# Fitting a minibinder to a bifunctional adenosylcobalamin biosynthesis protein

A tryptophan, sitting beside a glycine on a helix, is the landmark of this site on the bifunctional adenosylcobalamin biosynthesis protein from Psychromonas. Our 65-residue minibinder meets the site with its strands and connecting loops.

Target sequence: MVQLFIGGVRSGKSDAAEDLLLELTKNNALKPAYIATSIAFGEETIERIKLHQQNRELRFGQPITTHELNYQTLDLLSVLKSLDKPDNIVLIECLSTWVGWYLSLENTLQENLAIMAEQQTALLAFLKDAKCHVIIVTGEVGCGLIGETPLQRRYADQLGKLNQKVAAISEQVYLLTAGLKQQLK

Starting binder: LRLLSARREGRRRILFYEADDFYALVFIMPDPEDPDPGMDVAIVHIRPKDKPHFDEVRFYRVRRQ

All structures and outcomes here are predictions, with no measured affinities behind them. Each mutant is made from, and compared with, the best design so far, which we call the template.

## 1. E9D, F27Y and D50G

Together, E9D, F27Y and D50G underperform the starting template in silico. On the third strand, binder F27 lies against target Y71 and S104, whereas tyrosine keeps only S104. Binder D9 puts a negative charge near target E106, and position 50 stays peripheral. Lost packing and repulsion could both contribute.

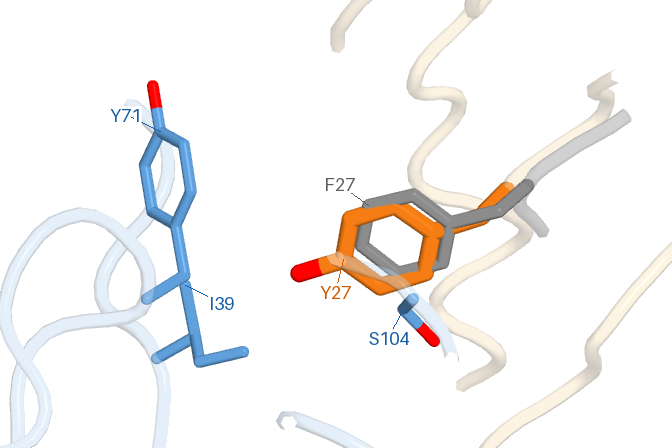
Binder replacement F27Y, old side chain in gray and new in orange, with target I39, Y71 and S104 in blue. The close-ups each come from a single predicted structure, whose polar contacts are dashed; the discussion ignores those that don't recur across predictions.

## 2. M29Q, E33Q and V41S

The mutant carrying M29Q, E33Q and V41S comes out level with the template and is set aside. Binder Q33 still rests on target L109 and P150, but lacks the glutamate's salt bridge to R154. Binder Q29 loosens contact with target S104, and position 41 remains marginal. The contacts do not clearly explain why these losses are tolerated.

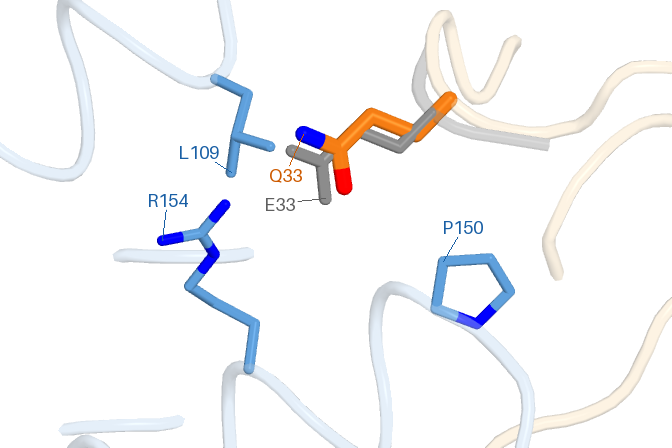
E33Q beside target L109, P150 and R154.

## 3. P32E

P32E outperforms the template in silico by a wide margin and is carried forward. The loop proline only grazes target L109, while glutamate lies against T108 and L109 and hydrogen-bonds to the L109 backbone. Proline's side chain cannot make such a bond. This new anchor appears to outweigh the loss of backbone hydrogen bonds from binder G10 and R11 to target E106.

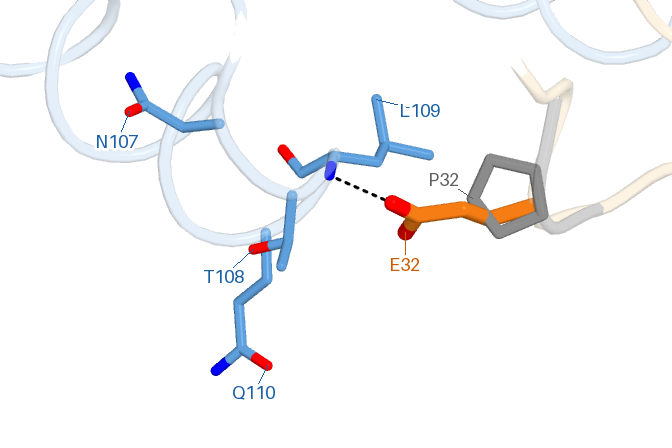
P32E with target N107, T108, L109 and Q110.

## 4. R47Y

With R47Y, the computed result hardly moves, so arginine stays. At this fourth-strand position arginine only skims the target, whereas tyrosine meets S38, I39 and R48 and hydrogen-bonds to R48. The ring fits, but binder H53 loses target A36 and the binder F54 backbone loses its bond to target T97, perhaps cancelling the benefit.

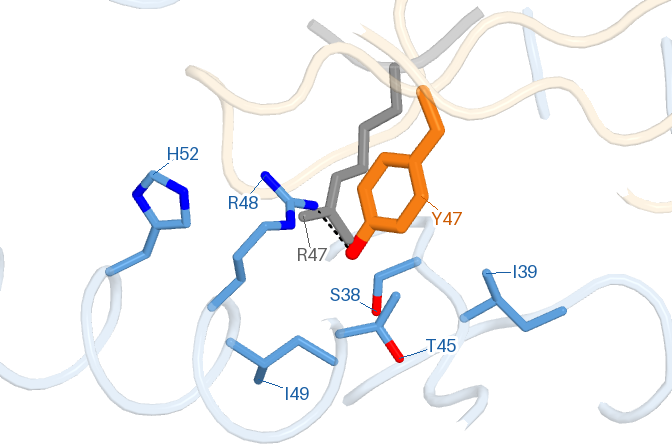
R47Y among target S38, I39, R48 and I49.

## 5. R2K, E56K and F59L

Combining R2K, E56K and F59L gives a mutant that underperforms in silico and is dropped. Binder position 2 loses a faint contact with target E44, and K56 still meets target V9. On the last strand, binder L59 retains target L151, Q152 and Y155, even adding a backbone hydrogen bond to Q152. These contacts explain little, although binder D31 letting go of target P150 and L151 may matter.

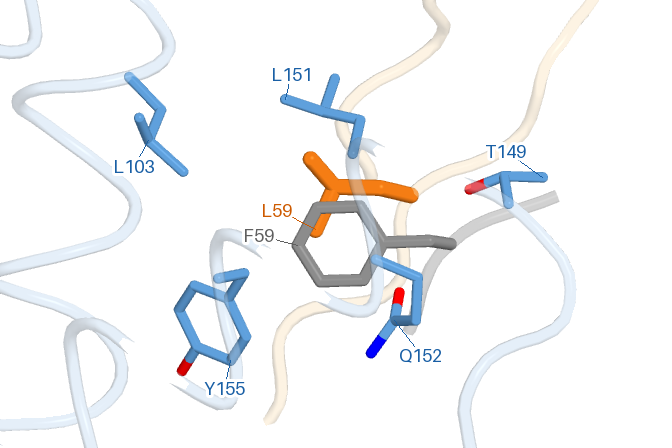
F59L facing target L151, Q152 and Y155.

## 6. F16L

F16L performs much like the template in silico and is not kept. On the second strand, phenylalanine spans target I39 and F41, while the smaller leucine reaches only F41. An aliphatic side chain seems sufficient on this hydrophobic patch.

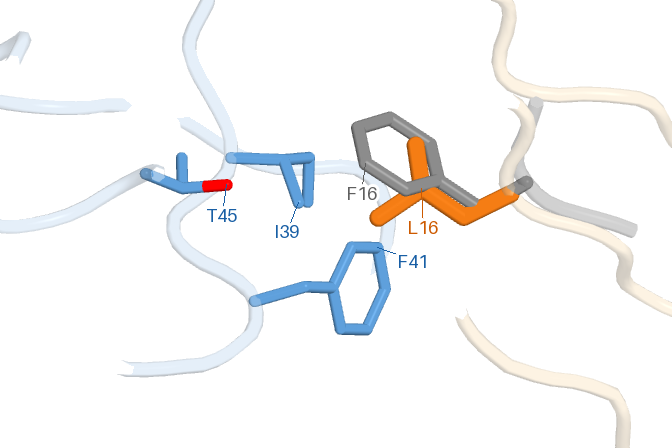
F16L near target I39, F41 and T45.

## 7. H45F

In silico, H45F outperforms the template and takes its place. The fourth-strand histidine lies over target G100 and W101, and phenylalanine extends that contact to T97. Binder V57 also gains target T97, and binder R47 gains target I49. Glycine leaves room for a ring to approach the helix, and a nonpolar ring probably suits the adjoining tryptophan better than imidazole does.

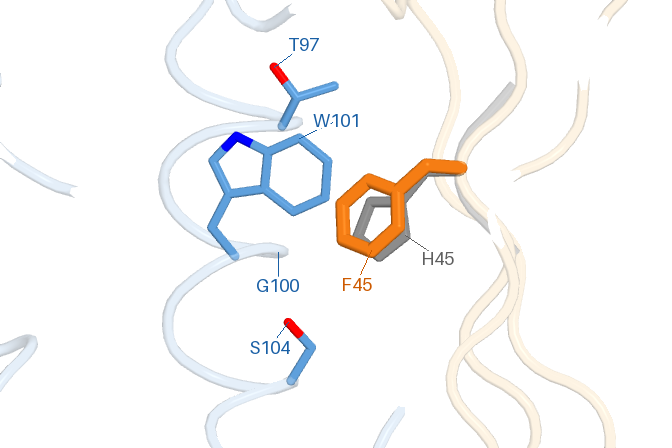
H45F against target T97, G100, W101 and S104.

## 8. I14F, E33D and F45Y

The I14F, E33D and F45Y mutant underperforms in silico, leaving the template unchanged. Binder F14 adds target F41 to its Y71 contact. Binder D33 keeps the salt bridge to target R154 but shifts its packing to P150. Binder Y45 preserves the ring's contacts and adds hydrogen bonds to target S104 and the G100 and W101 backbone. Burying that hydroxyl may cost more than its bonds repay, but either of the other replacements could be responsible.

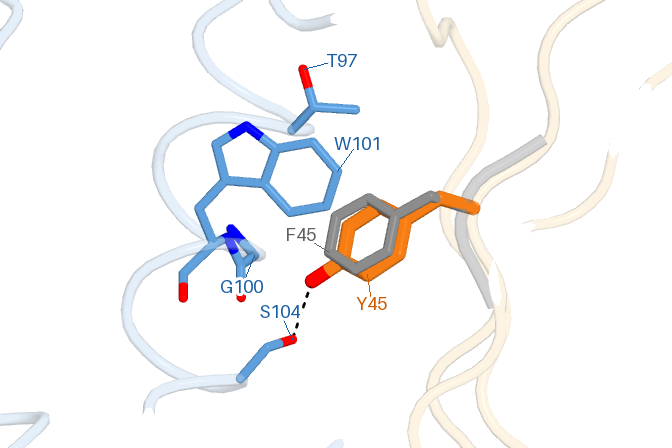
F45Y with target T97, G100, W101 and S104.

## 9. S5E

S5E makes no appreciable difference in silico, and the template stands. Serine and glutamate both lean on target F41 from the first strand, and the added carboxylate finds no charged partner.

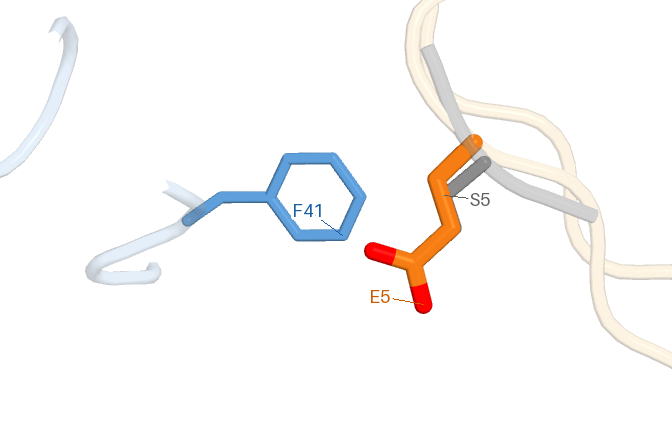
S5E next to target F41.

## 10. F16L

F16L, now in the template containing F45, again gives a computed tie and is left out. Either side chain contacts target F41, although binder S5 loses its own contact there. The aromatic ring at position 16 still looks dispensable.

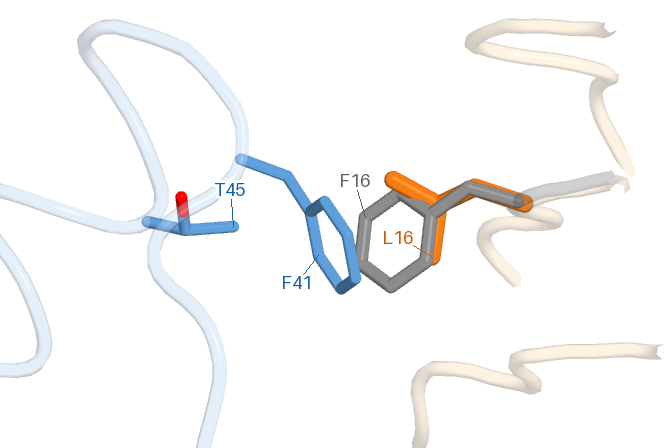
F16L beside target F41 and T45.

## 11. H53S

The H53S mutant roughly matches the template in silico, so histidine remains. This loop histidine touches and hydrogen-bonds to target E93. Serine bonds to the E93 backbone and also meets A36. Nearby contacts are traded, with binder F54 gaining target T97 as binder V57 loses it, which may explain the even result.

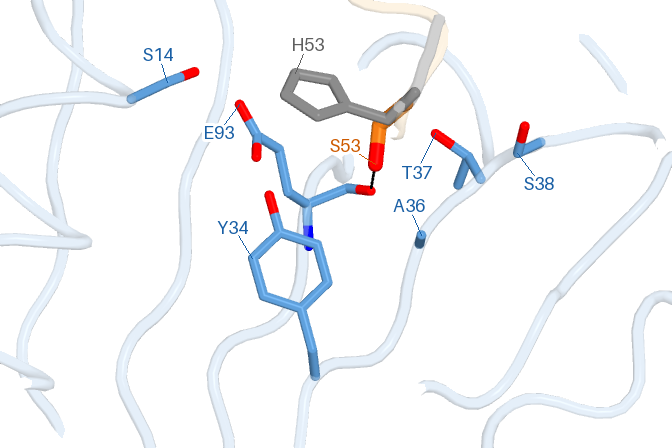
H53S among target Y34, A36, T37 and E93.

## 12. S5E, R47M and P52D

Introduced together, S5E, R47M and P52D outperform the template in silico, and all are carried forward. Binder E5 stays on target F41. Methionine at 47 exchanges arginine's hydrogen bond to target S38 for packing and keeps I49. In the following loop, binder D52 preserves proline's contacts with target S38 and H52 and adds a salt bridge to R56.

S5E alone is neutral, which points toward the other replacements without separating them. Removing a positive charge and adding a negative one plausibly suits a target helix bearing R48 and R56.

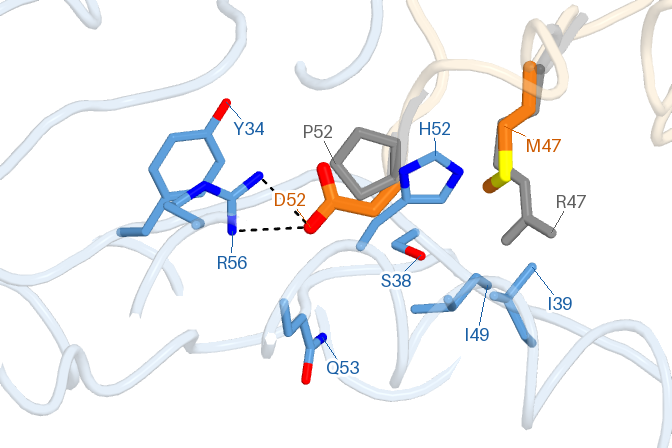
P52D and R47M with target S38, I49, H52 and R56.

## 13. M47D

M47D underperforms severely in silico and is discarded. Methionine nestles against target S38 and I49, but the aspartate mutant cannot be placed reliably on the target, so we have no new contacts to read. Arginine, tyrosine and methionine are all accommodated here, and each offers reach and some nonpolar surface. A short carboxylate probably fails to supply either, and may also repel binder D50 and D52.

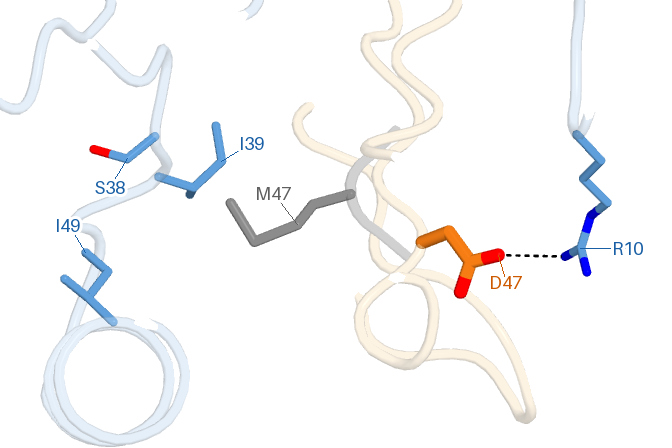
M47D shown with target R10, S38, I39 and I49.

## 14. H53Y

H53Y neither outperforms nor underperforms in silico and is not adopted. Histidine contacts target E93, while tyrosine also reaches target S14 and A36 and hydrogen-bonds to target E18 and E93. Meanwhile, binder D50 loses its salt bridge to target R10. With serine also tolerated, size seems to matter little among polar side chains here.

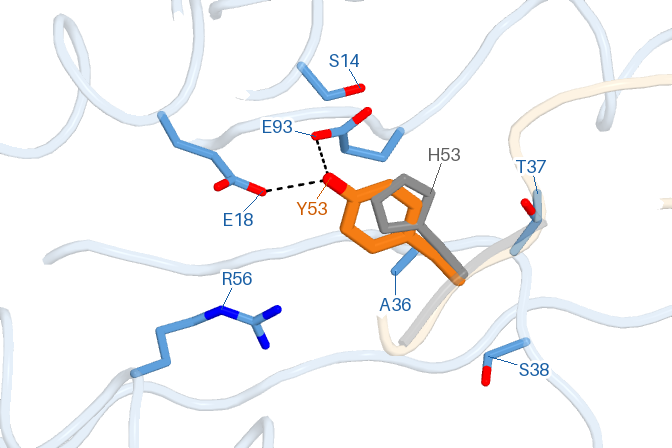
H53Y near target S14, E18, A36 and E93.

## 15. F27Q, K51L and F54M

With F27Q, K51L and F54M, the mutant underperforms in silico and the template is retained. Binder Q27 hydrogen-bonds to target S104 but gives up the ring's packing against Y71, W101 and S104. Binder L51 cannot form lysine's salt bridge to target D15. Binder M54 keeps the backbone pairing with target T37 and gains T97, but loses W101. Any of these losses could contribute.

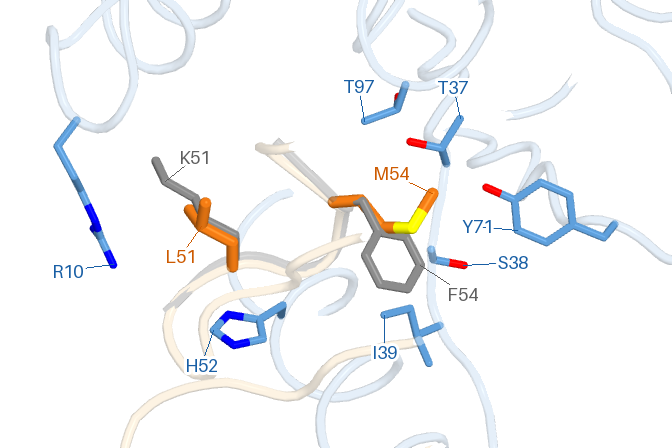
F54M and K51L with target T37, S38, I39, H52 and T97.

## The final design

Mutant 12 is the best overall. It carries S5E, P32E, H45F, R47M and P52D, has a confidently predicted interface, and far outperforms the starting binder in silico.

Final binder: LRLLEARREGRRRILFYEADDFYALVFIMPDEEDPDPGMDVAIVFIMPKDKDHFDEVRFYRVRRQ

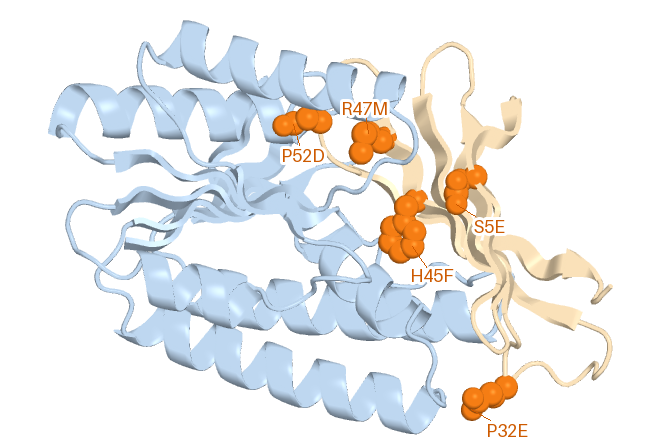
The final complex, with the target in pale blue, the binder in pale orange and side chains that differ from the start as orange spheres.

## What this target wants from a binder

The predictions favor nonpolar rings around target W101. Phenylalanine at binder position 45 has direct support. Binder F27 and F54 flank the same tryptophan and F59 covers target L151 and Y155, but the case for keeping these rests on mutants with several replacements. The backbone at binder position 54 also pairs with target T37.

Around this core, the models favor polar groups with specific partners. Clearest is glutamate at binder position 32, bonding to the target L109 backbone. Aspartate at binder 52, facing target R56, is favored in combination with methionine at 47, against target S38 and I49. Binder positions 5, 16 and 53 tolerate the alternatives tried.

Above all, the predictions argue against aspartate at binder position 47. More tentatively, they discourage adding polarity at 27 or 45 and removing the salt bridge from binder K51 to target D15.